# Mutating a nanobody against a cupin barrel protein

The target is a Cupin 2 conserved barrel domain-containing protein from Actinomycetes.

Target sequence: MARTGGRDVLVQKVVIDAGGSSGWHHHPGMVIVAVQSGSVTVWDSDCSREQYGPGLPNGSVFVEHGDEPGLVTSTAGATLYATFVAPSSDPPVFRIEDNPQPCP

Starting nanobody, numbered sequentially: QVQLVESGGGLVQPGRSLRLSCAASGYDIGDDLVAWYRQAPGKQRELVASITSGGRGFYADSVKGRFTISRDNGKNTVYLQMNSLKPEDTAVYYCNVNIGFYWGQGTQVTVSS

Predicted complex (target, then binder):
């Protein structure tokens, strides 16, 4: 993790087991996610969804913008690398839990 | 499969100390930001402390100076040393890794005379 210019920046590996879910959440800032292996489905609160992973039509990289609830699921499992950018805080906050949405 | 097991909770008198452990299996937490949360009855879960992969700790104001987070990557384990415990510290304590994907079952800490 780096702290610079009033921001906290975290690059972290995220492992999702088969059938796993992030739970509904949002971020205090932008997140850039690369799917290294496997695939994920990314859901918006309006129940729209996109799939990402190596070899998939949408590609293996997606961006989550802050302030909107999102959900990440994986049927077969996935390994991601995510870059979180957030306003600095003590402790650092990179994720904010949301109430369950009507979907999936 | 990722599993987290918290331990070290108990019933103690105010002013005493406890050391919590969070042991991980199925996932190497050595590169993770690891966090301790707590949840008291009827309250929302709150972030208490976090530790970077490099071992830098951060603390909520309510525990700063009393709690110390540490890690032993060789044991795939994170610790929370809780000194000068107060009744207000009574809660179930949870560790969290993988930015919210994995949580332990929690360990009860009760501070009462």
């Amino acid at each position: 993790m780096a702290r610079t210019g009033g921001r906290d920046v975290l690059v972290q590996k995220v492992v999702i087991d088969a059938g796993g879910s992030s739970g509904w959440h949002h971020h205090p800032g932008m997140v850039i996610v690369a799917v290294q292996s496997g695939s994920v489905t990314v859901w918006d609160s309006d129940c729209s969804r996109e799939q990402y992973g190596p070899g998939l039509p949408n590609g293996s990289v997606f961006v989550e913008h802050g302030d909107e609830p999102g959900l990440v699921t994986s049927t077969a499992g996935a390994t991601l690398y995510a870059t979180f950018v957030a306003p600095s805080s003590d402790p650092p906050v990179f994720r904010i839990e949301d109430n369950p949405q009507p979907c999936p | 499969q990722v599993q987290l097991v918290e331990s070290g909770g108990g019933l103690v008198q105010p002013g005493r100390s406890l050391r919590l452990s969070c042991a991980a299996s199925g996932y190497d937490i050595g590169d993770d930001l690891v966090a301790w949360y707590r949840q008291a009855p009827g309250k929302q879960r709150e972030l208490v402390a976090s530790i970077t992969s490099g071992g830098r700790g951060f603390y909520a104001d309510s525990v700063k100076g009393r709690f110390t987070i540490s890690r032993d990557n060789g044991k795939n384990t994170v610790y929370l040393q809780m000194n000068s415990l107060k009744p207000e510290d009574t809660a179930v304590y949870y560790c969290n890794v993988n930015i919210g994907f994995y949580w332990g079952q929690g360990t009860q800490v009760t501070v009462s005379s």

All structures and binding outcomes here are computer predictions, not measurements.

## 1. Arg56Tyr, Phe58Leu, Tyr102Asn

In the binder's CDR2, Arg56 sits near the target's like-charged Arg3, and Phe58 packs against target Met1, Arg3, Pro91 and Pro92. CDR3's Tyr102 hydrogen-bonds to the backbone of target Val15 and Asp17. After these mutations, does the nanobody bind more or less avidly?

Prediction: Far less avidly, it seems.

No reliable pose emerges. Losing two aromatic rings may outweigh any relief of charge repulsion. The starting design remains the reference.

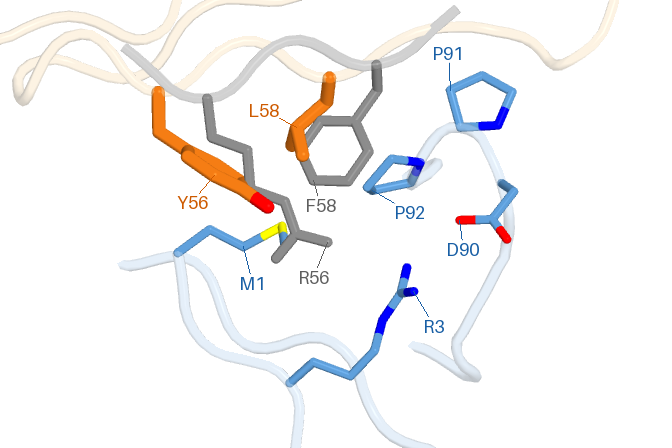
Phe58Leu and Arg56Tyr near target Met1, Arg3, Pro91 and Pro92, with old side chains gray, new ones orange and target residues blue. Here and below, any dashes link polar atoms that lie close in one sampled model; the text counts only contacts that most of the models share.

## 2. Tyr59Arg, Ile99Arg, Tyr102Lys

CDR2's Tyr59 grazes target Asp90 and Pro91, while CDR3's Ile99 nestles against target Leu10, Gln12, Phe84 and Arg95. Tyr102 lies along target Val15. Do these mutations cost us any binding?

Prediction: Yes, much of it is lost.

The model cannot place this candidate confidently. One suspect is Arg99, which brings positive charge to a greasy patch beside target Arg95.

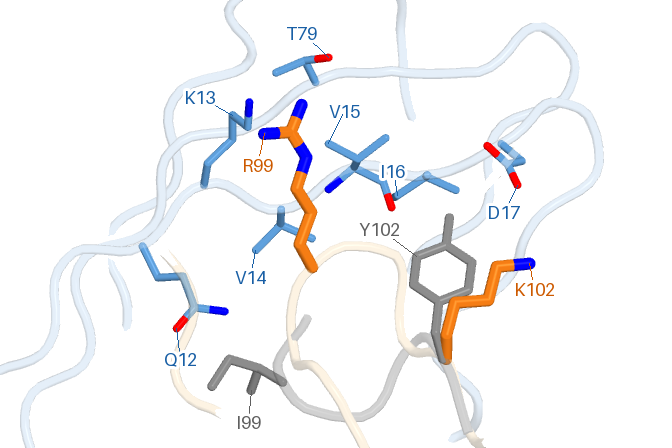
Ile99Arg and Tyr102Lys, overlaid on the reference pose near target Gln12 to Asp17.

## 3. Thr52Ser, Arg56Tyr, Asn98Asp

CDR2's Thr52 brushes target Met1, and Arg56 neighbours target Arg3. CDR3's Asn98 rests on target Val14 and hydrogen-bonds to the Val15 backbone. What happens to binding?

Prediction: It likely drops sharply.

The docking becomes uncertain. Aspartate lacks asparagine's side-chain donor and adds charge beside a valine, though any of the three mutations could be responsible.

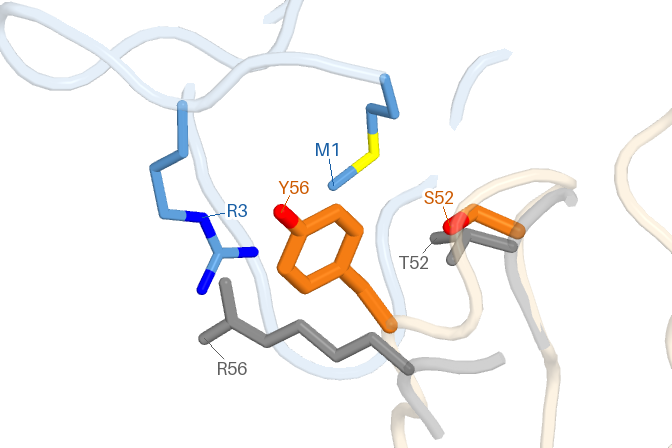
Arg56Tyr and Thr52Ser, overlaid on the reference pose near target Met1 and Arg3.

## 4. Ile29Leu, Gly57Thr, Gly100Ala

Ile29 in CDR1 and Gly57 in CDR2 make no lasting target contact, and CDR3's Gly100 only skims target Ser22 and Arg95. How do these mutations affect the bound state?

Prediction: It is strongly destabilised.

No convincing complex forms, which the contacts don't explain. The glycines may permit loop shapes that other residues resist.

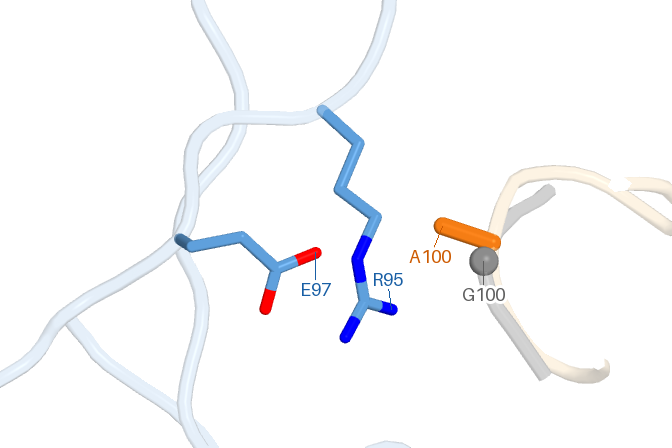
Gly100Ala beside target Arg95 and Glu97.

## 5. Ser50His, Thr52Ile, Phe58Lys

In CDR2, Ser50 lightly touches target Pro91 and Pro92, Thr52 brushes target Met1, and Phe58 covers all three. How is the favourability of binding affected?

Prediction: It falls steeply.

Again there is no dependable pose. Lys58 may be to blame, since it swaps a ring suited to prolines for a positive charge near target Arg3.

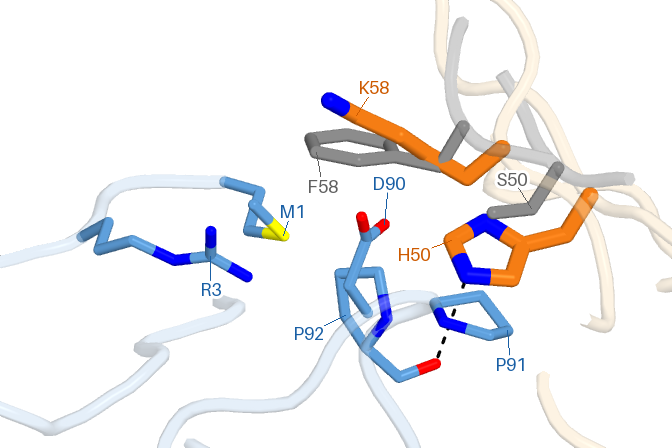
Phe58Lys and Ser50His near target Met1, Arg3, Pro91 and Pro92.

## 6. Asn98Phe

Asn98 packs against target Val14 and hydrogen-bonds to the Val15 backbone. Is a phenylalanine here worth synthesizing for tighter binding?

Prediction: No, it probably binds far worse.

The model finds no trustworthy pose. Phenylalanine cannot make that side-chain hydrogen bond, and in this background its bulk apparently fails to compensate.

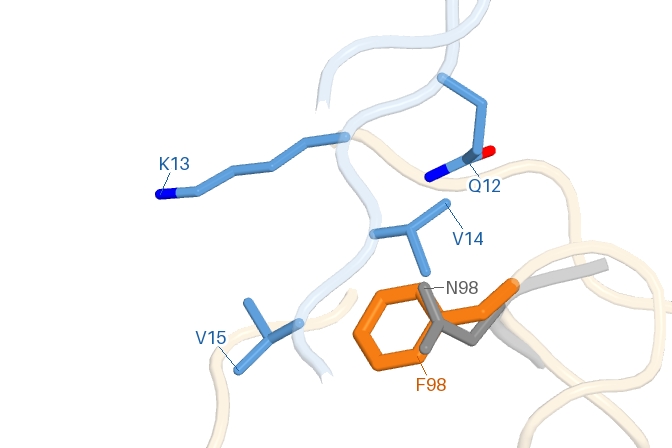
Asn98Phe beside target Gln12, Lys13, Val14 and Val15.

## 7. Asp31Asn

CDR1's Asp31 makes only glancing contact with target Gln12. With its charge removed, does the nanobody bind more or less avidly?

Prediction: Less avidly, it seems.

Asn31 touches target Gln12 just as lightly, so the contacts offer no explanation. The reference is still the starting design.

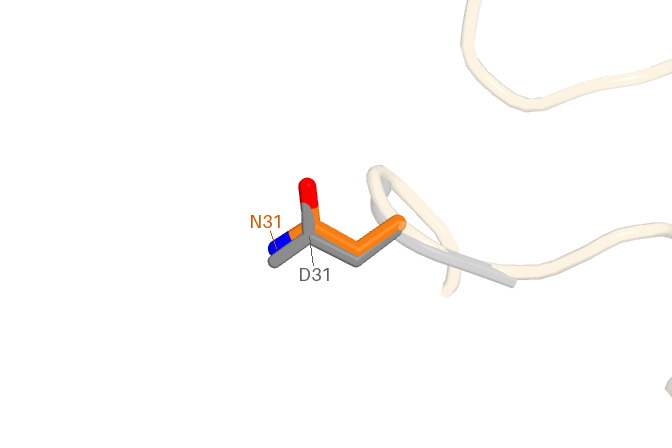
Asp31Asn, with no target residue close enough to draw.

## 8. Ser50Asn

Ser50 only just reaches target Pro91 and Pro92. Does lengthening it to asparagine cost us anything?

Prediction: No, it gains binding.

Asn50 hydrogen-bonds to the backbone of target Pro92. The longer amide probably spans a gap that serine cannot. This candidate becomes the reference.

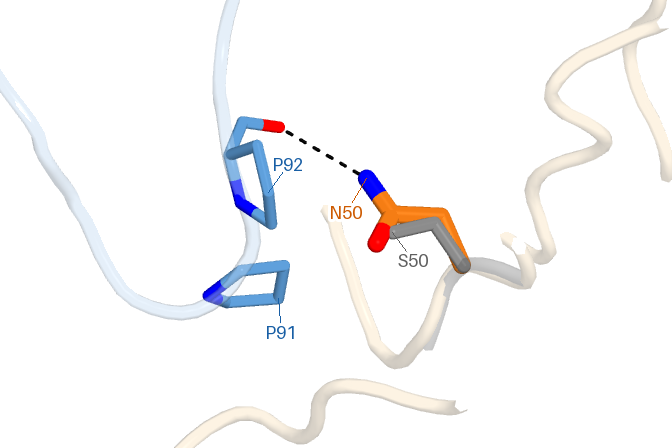
Ser50Asn beside target Pro91 and Pro92.

## 9. Leu33Phe, Phe58Tyr, Phe101Ile

CDR1's Leu33 packs against target Leu10 and Phe94, its backbone bonded to target Gln12. Phe58 covers target Met1, Arg3, Pro91 and Pro92, and CDR3's Phe101 meets target Val14, Ile16, Ser21 and Ser22. What happens to binding?

Prediction: It likely goes up.

Phe33 and Tyr58 keep their predecessors' partners, while Ile101 packs only against target Ser22. Binder Ile99 now reaches target Phe94, Asp32 stops packing against target Gln12, and Arg56 is no longer close to target Arg3. Fuller packing around Phe94 may help, but no mutation is tested alone. All three join the reference.

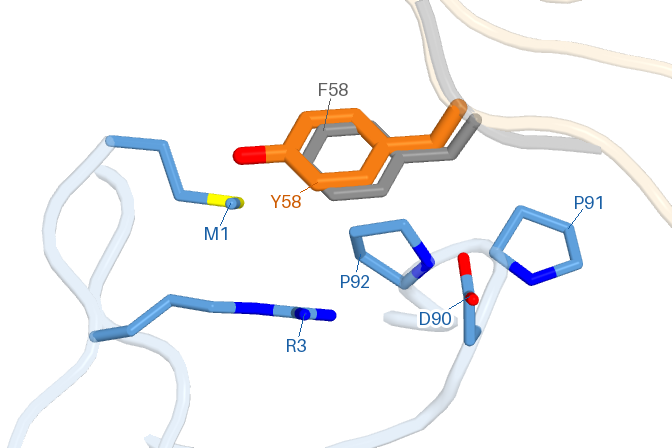
Phe58Tyr among target Met1, Arg3, Asp90, Pro91 and Pro92.

## 10. Asn98Phe

In the updated reference, Asn98 still touches target Val14 and bonds to the Val15 backbone. How does phenylalanine affect the bound state here?

Prediction: It is destabilised.

This time a pose holds, with Phe98 spread over target Lys13, Val14 and Val15. However, Asn98's hydrogen bond is gone, binder Tyr102 loses its hold on target Val15, and Ile99 slips off target Gln12. These losses seem to outweigh the new packing and a new bond from Tyr102 to target Asp17. The reference keeps Asn98.

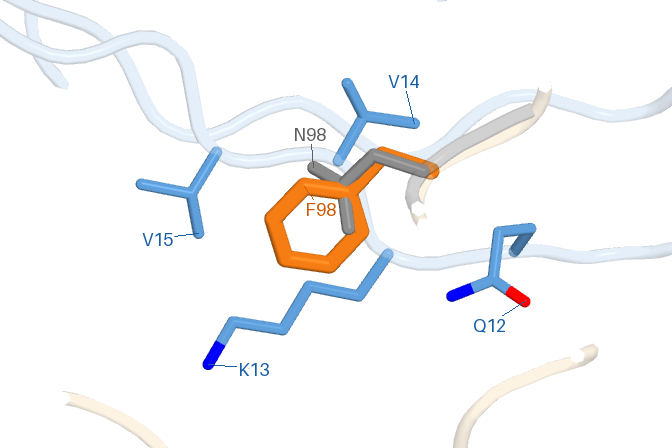
Asn98Phe against target Gln12, Lys13, Val14 and Val15.

## 11. Tyr102Arg

Tyr102 leans on target Val15 and hydrogen-bonds to the backbone there and at Asp17. How does arginine affect the favourability of binding?

Prediction: It is essentially unaffected.

Arg102 keeps the bond to target Val15 and forms a salt bridge with Asp17, while binder Ile101 picks up target Val14. Tyrosine's packing is lost, as is a backbone bond from binder Val2 to target Asp17. The trade looks even, and the reference stands.

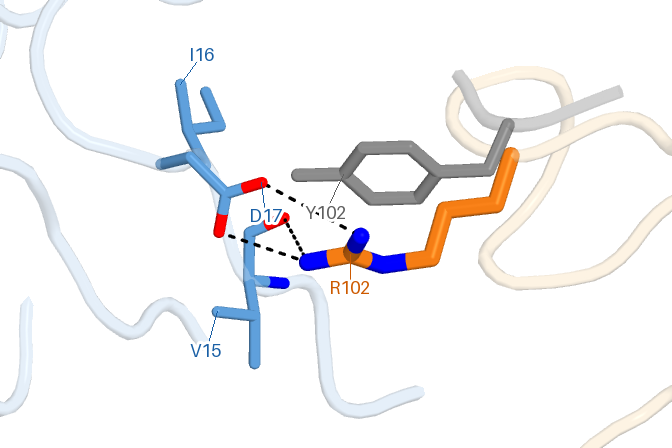
Tyr102Arg beside target Val15, Ile16 and Asp17.

## 12. Tyr27Ala, Asn50Gly, Tyr102Gln

CDR1's Tyr27 and CDR3's Tyr102 both rest on target Val15, and Asn50 bonds to the backbone of target Pro92. Is this candidate worth synthesizing for tighter binding?

Prediction: No, it probably binds much worse.

It has no well-defined pose. Removing both rings from target Val15 along with the Asn50 bond plausibly loosens two regions at once.

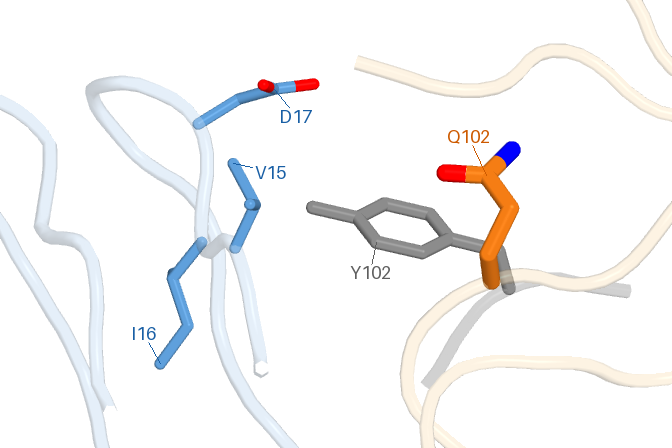
Tyr102Gln beside target Val15, Ile16 and Asp17.

## 13. Phe33His, Tyr59Leu, Ile99Glu

Phe33 and Ile99 share target Leu10 and Phe94, with Ile99 also reaching target Gln12, Phe84 and Arg95. Tyr59 grazes target Asp90 and Pro91. After these mutations, is binding more or less avid?

Prediction: Far less avid, it seems.

No credible pose results. Glutamate could in principle pair with target Arg95, but burying it and a polar histidine against hydrophobic residues is probably costly.

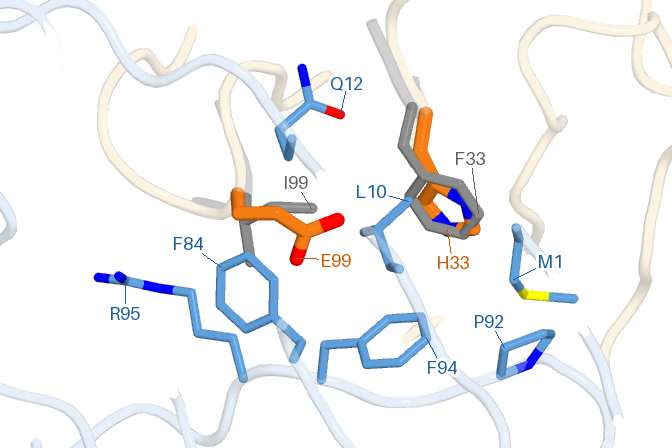
Ile99Glu and Phe33His near target Leu10, Gln12, Phe84, Phe94 and Arg95.

## 14. Phe33Arg, Asn98Trp, Gly100Ile

Phe33 sits against target Leu10 and Phe94, Asn98 holds target Val14 and Val15, and Gly100 skims target Ser22, Arg95 and Glu97. Do these larger side chains cost us binding?

Prediction: Yes, a great deal.

The model settles on no firm arrangement. Arg33 puts charge on the hydrophobic patch, and Trp98 and Ile100 may crowd CDR3.

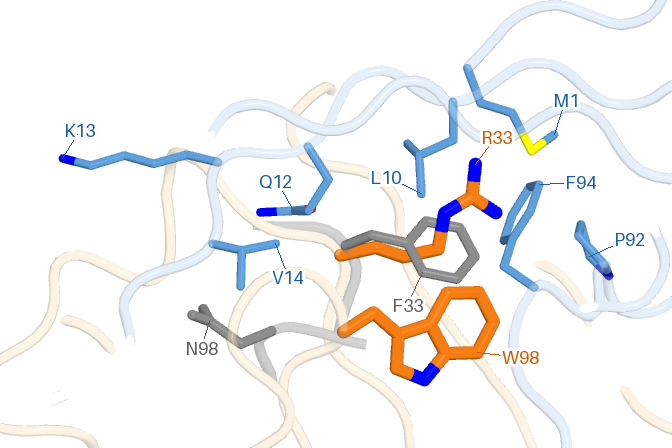
Phe33Arg and Asn98Trp, overlaid on the reference pose near target Leu10, Gln12, Val14 and Phe94.

## 15. Asn50Ser, Tyr58Phe, Ile99Met

Asn50 bonds to target Pro92, Tyr58 covers target Met1, Arg3 and both prolines, and Ile99 fills the patch around target Phe84. What happens to binding when the first two revert and the third becomes methionine?

Prediction: It likely goes down a long way.

Ser50 loses the hydrogen bond, and Phe58 no longer packs against target Arg3, which binder Arg56 approaches again. Met99 trades packing on target Arg95 for Val14, and binder Tyr102 stops leaning on target Val15. Given candidate 8, the Asn50 reversion probably explains part of the loss.

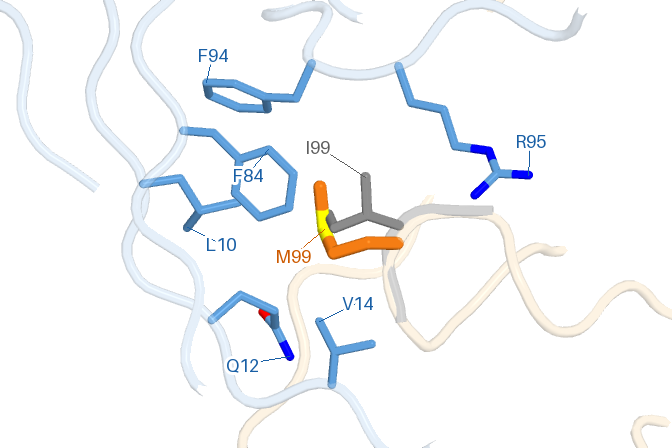
Ile99Met among target Leu10, Gln12, Val14, Phe84, Phe94 and Arg95.

## 16. Arg56Glu, Asn98Phe, Tyr102Arg

Arg56 has no stable target contact in the reference. Asn98 and Tyr102 both bond to the backbone of target Val15, and Tyr102 also to that of Asp17. How does this combination affect the bound state?

Prediction: It is stabilised.

Phe98 packs along target Lys13 to Val15, while Arg102 bonds to the Val15 backbone and forms a salt bridge with Asp17. Binder Tyr27 shifts from target Val15 to Lys13, and Asp32 and Thr52 pack against target Gln12 and Met1, respectively.

Alone, Asn98Phe is predicted to hurt and Tyr102Arg to change little. Arg102 may preserve the Val15 bond that tyrosine loses beside Phe98. Glu56 makes no steady contact but might suit nearby target Arg3 electrostatically. Neither idea is tested separately, and all three mutations are kept.

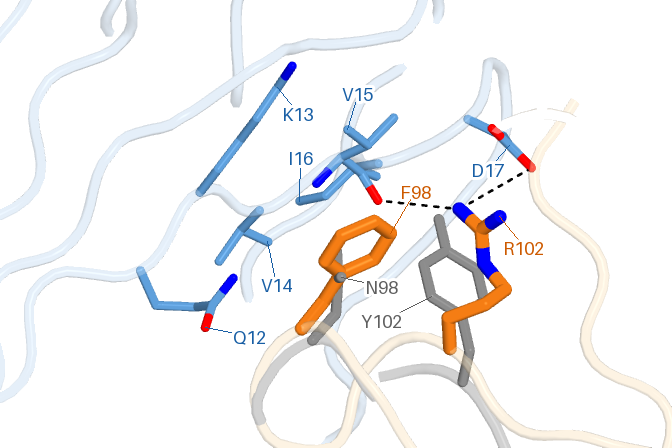
Asn98Phe and Tyr102Arg along target Gln12 to Asp17.

## What this target wants

Candidate 16 is the best design overall, predicted to bind far better than the start, with a confidently modelled interface. It carries Leu33Phe, Ser50Asn, Arg56Glu, Phe58Tyr, Asn98Phe, Phe101Ile and Tyr102Arg.

Final sequence: QVQLVESGGGLVQPGRSLRLSCAASGYDIGDDFVAWYRQAPGKQRELVANITSGGEGYYADSVKGRFTISRDNGKNTVYLQMNSLKPEDTAVYYCNVFIGIRWGQGTQVTVSS

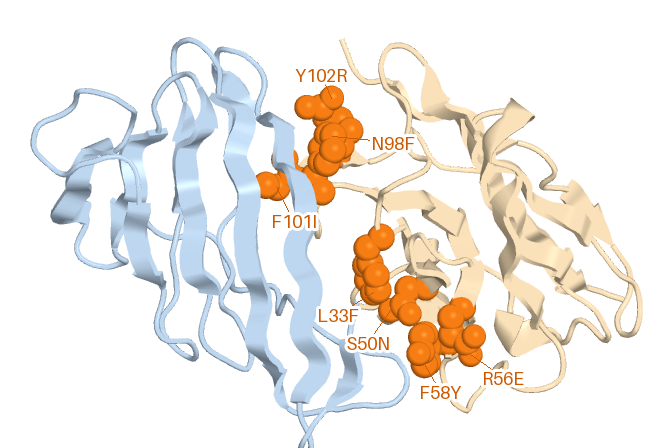
The final complex, with the target pale blue, the binder pale orange and mutated side chains as orange spheres.

The predictions favor hydrophobic side chains at binder positions 33 and 99, covering target Leu10, Phe84 and Phe94. At the target's Pro91 and Pro92 loop, they favor an aromatic at binder position 58 and asparagine at 50, the only gain traced to a single mutation. Framework Leu47 packs against target Pro91, and Lys64 pairs with target Asp90.

Along the target's Gln12 to Asp17 stretch, binder Asp32 bonds to Gln12, Tyr27 and Ile101 add packing, and position 102 suits a tyrosine or arginine that can bond to the Val15 backbone. Phe98 is favored only in company with Glu56 and Arg102.

The predictions argue against neutralising binder Asp31 or introducing Phe98 alone. Charge at binder positions 33, 58 or 99 and replacement of Gly100 also look risky, though that evidence comes only from combined mutations.